# Reading a binder interface on a Microbispora lipoprotein

A tyrosine, with its broad ring and polar tip, sits beside a leucine on one loop of this binding site. Nearby lie a glycine-rich loop and a helix lined with small side chains. The target is a putative lipoprotein signal peptide-containing protein from Microbispora, possibly just one domain of it, and its partner is a 78-residue minibinder.

Target sequence: MTNTTRARLSGAGLLAAALLLAGCTGGGRADPAHRSPVPLPSPTSSKQDISEANLAYLWPLTVDHGTIECLPSDNAVFVAPDGTTYALNDRAEKAGHPPITPIRAKGSGGGYISLGALLSTTLNLCGKG

Starting binder: QSLEREIDALLRRGGEEAADAKAKRPSPELQRALERQKRRVARLSRARRRRLRRRLAEIWGRDTDNFPVASAFLRQIA

Here is the predicted structure of the unmutated complex.
């Protein structure tokens, strides 16, 4: 996030960035923040704790927290509270980690919520070790 | 890559809409934003377009069953 501040300045010539921030700071009391994701700290290693609050509506799991990790060769995994290390991508499944299906949450339409946000966040950890 | 990050944010929004409502199609606002990004992708060199598509597909292409917004977008930039 600290480098994002400088990158935001590079893009800050556009009012669009200000509009996004206004959405986060809308004049409501704490209630607008209830539906906005709580920012994750900038990663300092290939592991990071994460919870439902960090992804809000995009949180795709039936557990409410755990640890994401980018292992060598961009193998993305999620360590559940019970200690099981689930695969988040095909690479991790091929490496032998169990599929994450047993702990996937369902959306309002009855299908599973996309893993994309959790996987994208996990892949941001690659190279941070 | 600013373009990849912007597309990722729109695909996240598509997932958010699907989770919040039973919507297989993006909202009109999201659809317009996705069309703008498709035009930007079309202006990339073939090599840059291929790399972008591969990265997005590795993240989003796996979940086509419950995320048709991402599936449709990836096909449109193929």
């Amino acid at each position: 996030m600290t480098n994002t501040t400088r990158a935001r300045l590079s893009g800050a010539g556009l009012l669009a960035a200000a509009l996004l921030l206004a959405g986060c700071t809308g004049g409501g009391r704490a209630d607008p923040a209830h539906r906005s994701p709580v920012p994750l700290p900038s990663p300092t290693s290939s592991k990071q704790d994460i919870s439902e609050a960090n992804l809000a509506y995009l949180w795709p799991l039936t557990v409410d927290h755990g640890t994401i990790e980018c292992l060598p060769s961009d193998n993305a995994v999620f360590v559940a509270p019970d200690g099981t290390t689930y695969a988040l991508n095909d690479r991790a499944e091929k490496a032998g980690h169990p599929p994450i299906t047993p702990i996937r949450a369902k959306g309002s339409g009855g299908g599973y919520i996309s893993l994309g946000a959790l996987l994208s966040t996990t892949l941001n950890l690659c190279g941070k070790g | 890559q600013s373009l990849e990050r912007e597309i990722d944010a729109l695909l996240r929004r598509g997932g958010e809409e699907a989770a919040d409502a039973k919507a297989k199609r993006p909202s009109p606002e999201l659809q317009r934003a996705l069309e703008r990004q498709k035009r930007r992708v079309a202006r990339l060199s073939r090599a840059r377009r291929r790399r972008l598509r591969r990265r997005l597909a590795e993240i989003w292409g796996r979940d086509t069953d419950n995320f048709p917004v991402a599936s449709a977008f990836l096909r449109q930039i193929a």

Every structure and outcome here is computed, with no laboratory measurement of affinity behind it. Each round makes edits to the binder and compares the result with the reference, the best design so far, which is initially the starting binder.

## The binder's first helix and the loop after its third

In round 1, would A19S/E58Q/D63E tighten or loosen the grip on the target? Prediction: loosen it.

In the reference, binder Ala19 hydrogen-bonds through its backbone to target Ser108, while binder Glu58 and Asp63 form salt bridges with target Arg91 and Arg104, respectively. Glutamine removes one charge and glutamate moves the other outward. The variant cannot be placed reliably, so its contacts are unknown and no single edit takes the blame.

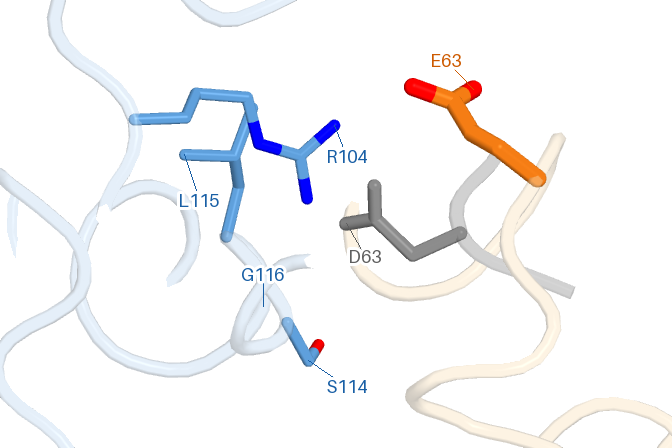
D63E near target Arg104, Ser114 and Leu115, overlaid on the reference pose, with the old side chain gray, the new one orange and target residues blue. Throughout, dashed lines are the polar contacts of just the one model drawn; only those that persist from model to model count as bonds in the text.

In round 2, would D63V be a gain or a loss for binding? Prediction: a large loss.

Besides pairing with target Arg104, this loop aspartate touches target Ser114 and hydrogen-bonds to the backbone of target Leu115. Valine's side chain offers neither charge nor hydrogen bonds, which plausibly explains why no dependable pose emerges.

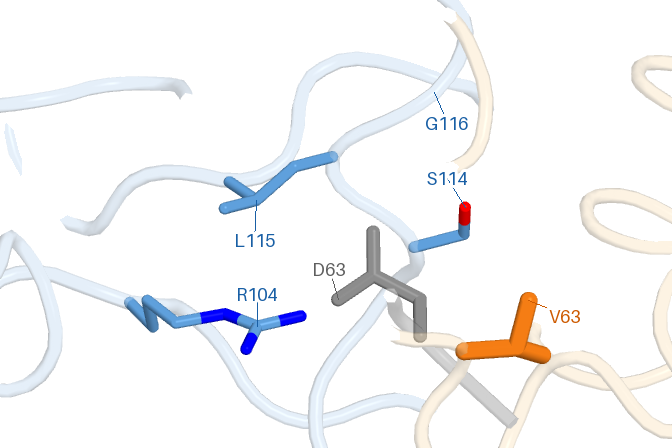
D63V overlaid on the reference pose, beside target Arg104, Ser114 and Leu115.

Would round 3's A19M/R54K/F67T make the binder better? Prediction: probably yes, and by a wide margin.

Binder Met19 gives up alanine's backbone bonds to target Ser108 and settles against target Tyr57 and Ile113, surfaces that suit a flexible, nonpolar chain. Binder position 54, on the third helix, makes no lasting contact either way, and loop residue Thr67 only grazes target Ser114, where phenylalanine rested. Elsewhere, binder Arg12 gains a hydrogen bond to the backbone of target Ala117, and binder Glu58 loses its salt bridge.

Methionine is the tempting explanation, but it is never tested alone. All three edits carry forward into the new reference.

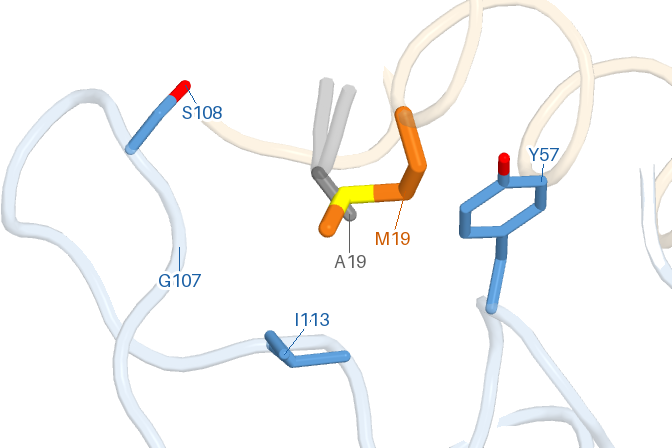
A19M with target Tyr57, Ser108 and Ile113.

## Around the target's tyrosine loop and small-residue helix

What's the verdict on round 4's R12F/D20W/N66Y? Prediction: very unfavourable, with much weaker binding.

Binder Arg12, on the first helix, lies against target Leu58 and Ala117 and hydrogen-bonds to the target's Ala117 backbone, Ser120 and Thr121. Phenylalanine contacts target Leu55 and Ala117 but makes none of those bonds. Binder Trp20 abandons aspartate's hydrogen bond and packing with target Tyr57, merely brushing target residues 34–36. In the binder's loop, Tyr66 trades asparagine's bonds to the backbone of target Gly111 and Tyr112 for contacts with target Gly107, Ser108 and Ile113. The added rings apparently fail to repay what is lost.

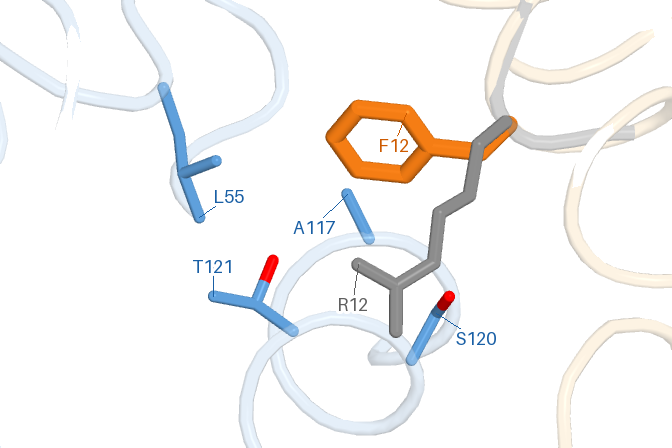
R12F with target Leu55, Ala117, Ser120 and Thr121, the old binder overlaid on the new pose.

True or false for round 5: does R12F/M19K/E58Q make this a weaker binder? Prediction: true, it becomes far weaker.

The model finds no trustworthy placement. Phenylalanine again removes binder Arg12's hydrogen-bonding group, and lysine brings a charge to where binder Met19 meets target Tyr57 and Ile113. Either could hurt. Binder Glu58 now only skims target Leu119, making it a less obvious suspect.

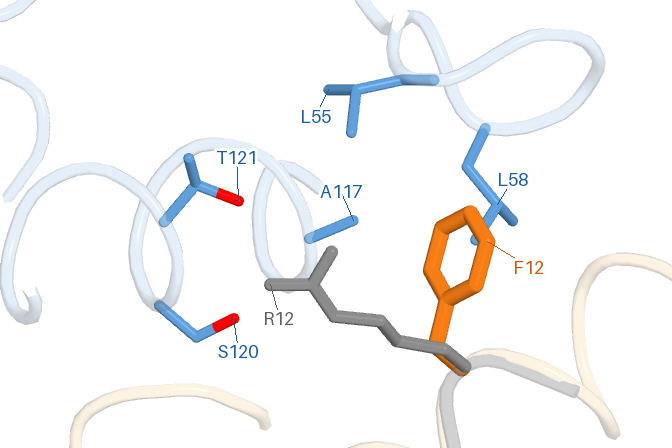
R12F overlaid on the reference pose, near target Leu58, Ala117, Ser120 and Thr121.

## Charged side chains facing the target

How does round 6's E16M/E29Y/D63N affect binding strength? Prediction: it decreases sharply.

On the binder's first helix, Met16 keeps glutamate's contact with target Leu58 and adds target Tyr57. Position 29, on the second helix, stays off the interface. Binder Asn63 still touches target Arg104 but cannot form a salt bridge. Since asparagine nearly matches aspartate in shape, the missing charge is a likely cause, though not an isolated one.

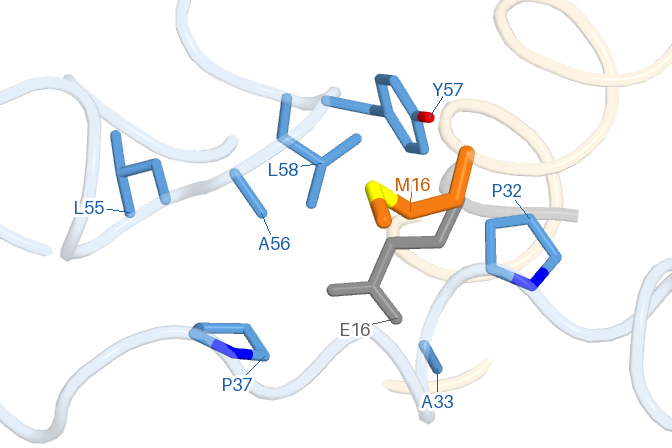
E16M with target Pro37, Tyr57 and Leu58.

In round 7, would D63Y strengthen or relax the hold on the target? Prediction: relax it considerably.

A bulky, neutral ring replaces the binder carboxylate that pairs with target Arg104, and the docking becomes uncertain. Together with valine, this suggests that hydrophobic surface cannot substitute for the short acid.

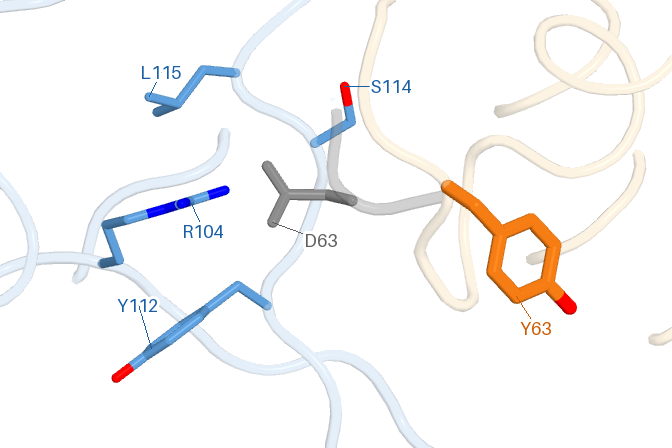
D63Y overlaid on the reference pose, beside target Arg104, Tyr112 and Ser114.

Is round 8's R12K a gain or a loss? Prediction: a heavy loss.

Binder Lys12 keeps the positive charge and touches target Ala117, but loses arginine's contact with target Leu58 and all its hydrogen bonds. Binder Glu16 picks up target Pro37, while binder Met19 leaves target Ile113. Charge alone seems insufficient: arginine's flat, branched tip can reach several partners at once in a way that lysine's amine does not.

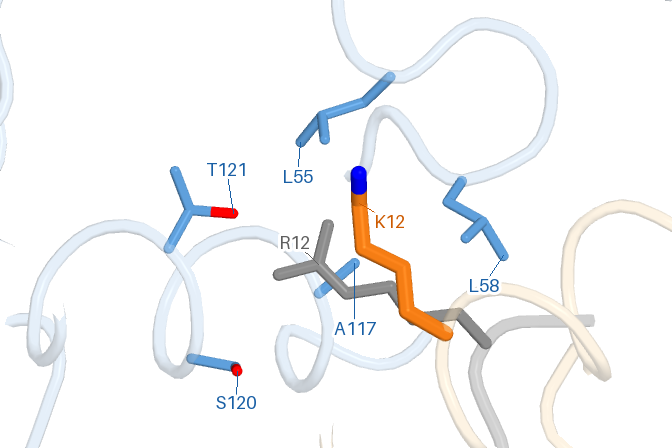
R12K with target Leu58, Ala117, Ser120 and Thr121.

## The binder's third helix and the loop after its first

Would round 9's K22S/R25K/W60F improve the binder? Prediction: probably not; it looks much worse.

In the binder's loop, Ser22 loses lysine's faint contact with target Ser108, and position 25 has no regular partner before or after. On the third helix, Trp60 covers target Gly116 and Ala117, whose small size leaves room for a broad ring. Phenylalanine meets target Leu123 instead, and the binder moves. Its Arg12 loses target Thr121, its Met19 leaves target Tyr57, and its Asp20 loses the hydrogen bond to that tyrosine. Tryptophan may help set the binder's position.

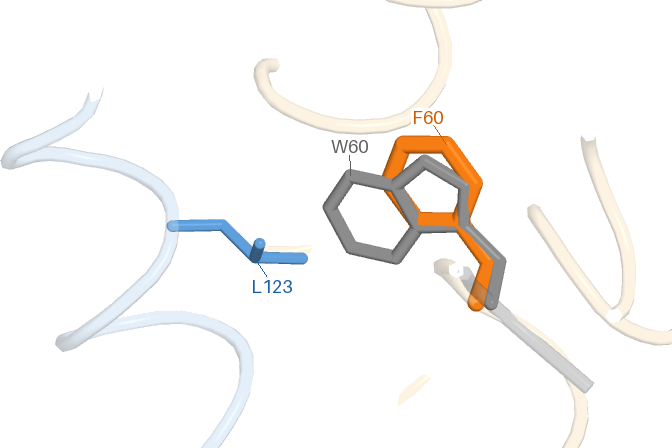
W60F with target Leu123, the old binder overlaid on the new pose.

What's the verdict on K22M in round 10? Prediction: strongly unfavourable, with weaker binding.

Where lysine just brushes target Ser108, binder Met22 lies against target Pro37 and Tyr57. However, the pose changes, and binder Arg12 loses target Leu58 along with its bonds to target Ala117 and Ser120. A new nonpolar contact seems to come at the expense of a more valuable network.

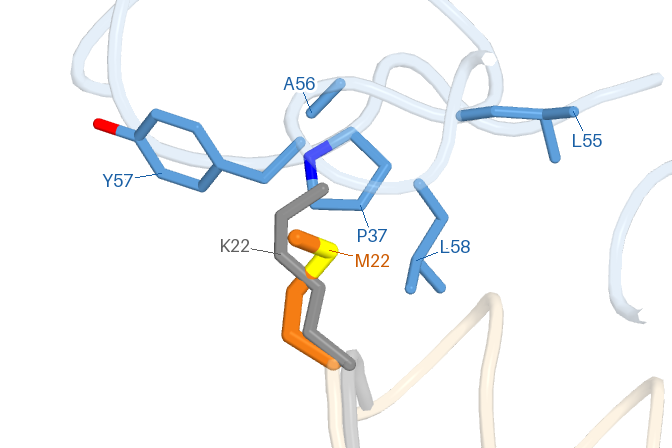
K22M with target Pro37, Tyr57 and Leu58, the old binder overlaid on the new pose.

True or false for round 11: does E58Y/I59K/W60Y weaken binding? Prediction: true, and severely.

These edits alter consecutive residues of the binder's third helix. Its Glu58 scarcely reaches target Leu119, but its Ile59 nestles against target Gly116, Ser120 and Leu123, and its Trp60 covers target Gly116 and Ala117. Lysine and tyrosine may make this patch too polar, although no credible pose is available to check.

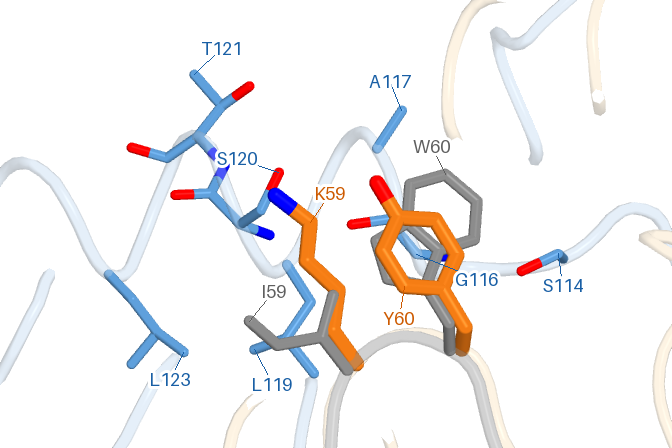
I59K and W60Y overlaid on the reference pose, facing target Gly116, Ala117, Ser120 and Leu123.

## Across the helices and loops of the interface

What does round 12's R12E/K22R/R62E do to binding strength? Prediction: it falls steeply.

Glutamate cannot donate binder Arg12's hydrogen bonds. At binder loop position 62, it replaces the arginine paired with target Asp90 and could repel that acid. Position 22, only lightly engaged, stays positive. With the pose unresolved, both charge reversals remain suspects.

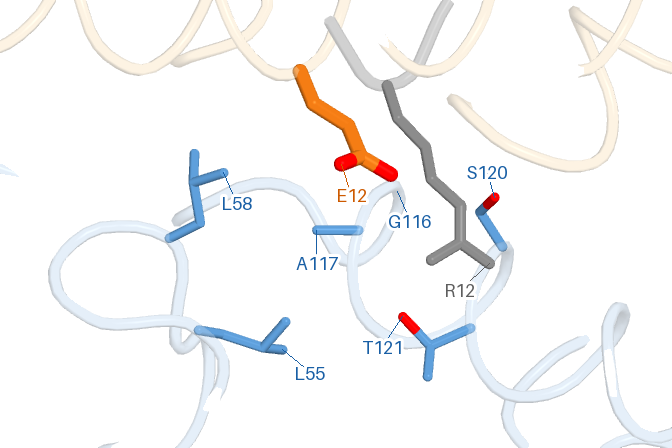
R12E with target Leu58, Ala117, Ser120 and Thr121.

In round 13, would W60L/D65Y/R75A tighten or loosen the grip? Prediction: loosen it greatly.

Neither binder Asp65, in the loop, nor Arg75, on the fourth helix, holds the target consistently. Leucine offers less surface than tryptophan for covering target Gly116 and Ala117, a plausible cause. The complex is too uncertain to confirm this, and the other edits could affect the binder's fold.

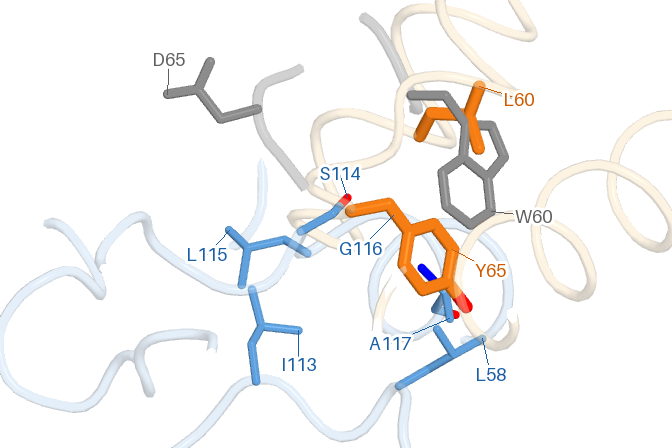
W60L and D65Y overlaid on the reference pose, near target Ser114, Gly116 and Ala117.

Would round 14's E29Q/E58K/N66Q be a gain or a loss? Prediction: a substantial loss.

Binder Glu29 is off the interface and Glu58 is marginal, but binder Asn66 hydrogen-bonds to the backbone of target Gly111 and Tyr112. Glutamine's extra carbon may spoil that spacing. No reliable pose separates this effect from the charge changes.

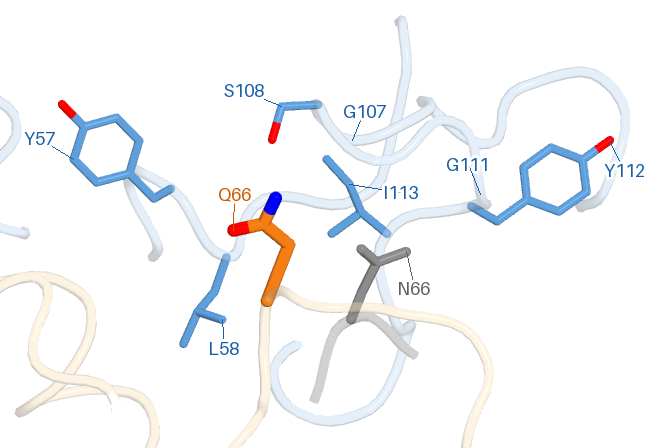
N66Q with target Gly111, Tyr112 and Ile113.

Would round 15's D8G/R62Y/D63E make the binder better? Prediction: probably not; it looks far worse.

Glycine removes binder Asp8's hydrogen bond to target Ser120 and may loosen the first helix. Tyrosine cannot keep binder Arg62's salt bridge with target Asp90, and glutamate lengthens the acid facing target Arg104. The variant has no convincing placement, leaving each edit's share unknown.

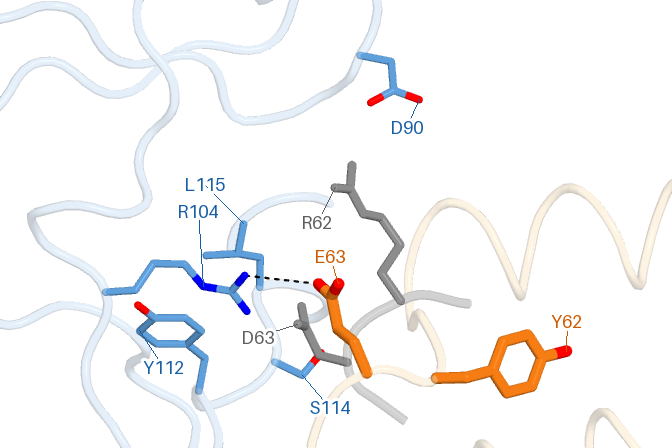
D63E and R62Y with target Asp90, Arg104 and Ser114.

What's the verdict on round 16's D20Q? Prediction: favourable, binding improves.

On the binder's first helix, Gln20 still rests against target Tyr57 but drops aspartate's hydrogen bond to it. A longer, neutral side chain may sit more comfortably beside the ring, though the contacts do not explain the gain. The edit joins the reference.

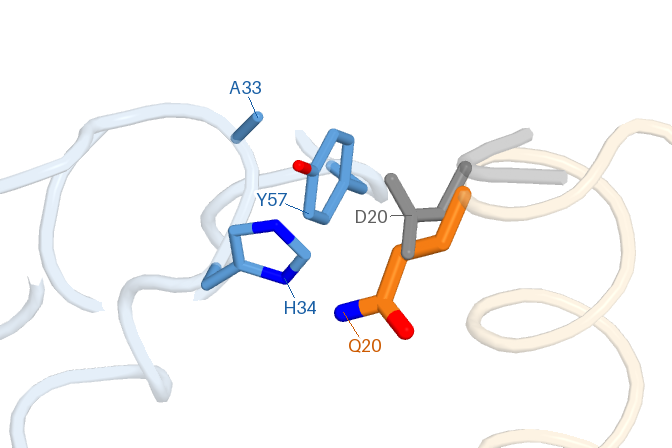
D20Q with target Ala33, His34 and Tyr57.

## What the target wants

The best design is round 16's, carrying A19M/D20Q/R54K/F67T. It has a confidently modelled interface and is predicted to bind far better than the start.

Final binder: QSLEREIDALLRRGGEEAMQAKAKRPSPELQRALERQKRRVARLSRARRRRLRKRLAEIWGRDTDNTPVASAFLRQIA

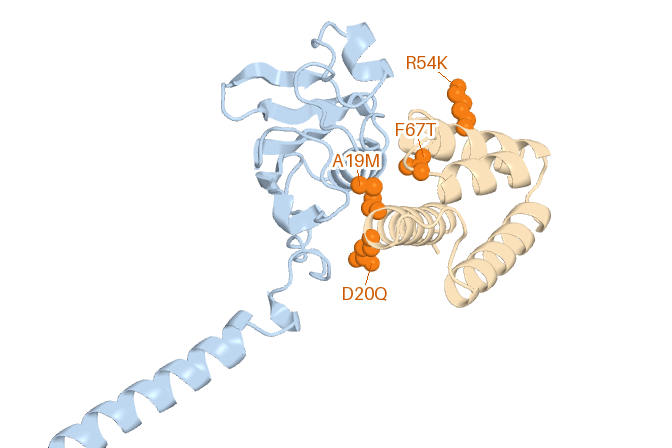
The final complex, with the target pale blue, the binder pale orange and side chains that differ from the start shown as orange spheres.

The predictions favor arginine at binder position 12, bonding to target Ala117, Ser120 and Thr121, and aspartate at binder position 63, paired with target Arg104. Single edits support both. At target Tyr57, they favor glutamine over aspartate at binder position 20.

Evidence from combined edits points to nonpolar Met19 against target Tyr57 and Ile113, Ile59 and Trp60 against the target helix around Gly116, and the short amide of Asn66 along the target's loop backbone. Binder Asp8, Glu16 and Arg55 complete the modelled interface, meeting target Ser120, Leu58 and Asp74, respectively.

The predictions discourage neutralizing binder Asp63, treating lysine as equivalent to Arg12, shrinking Trp60, and adding nonpolar contacts that displace the existing hydrogen bonds.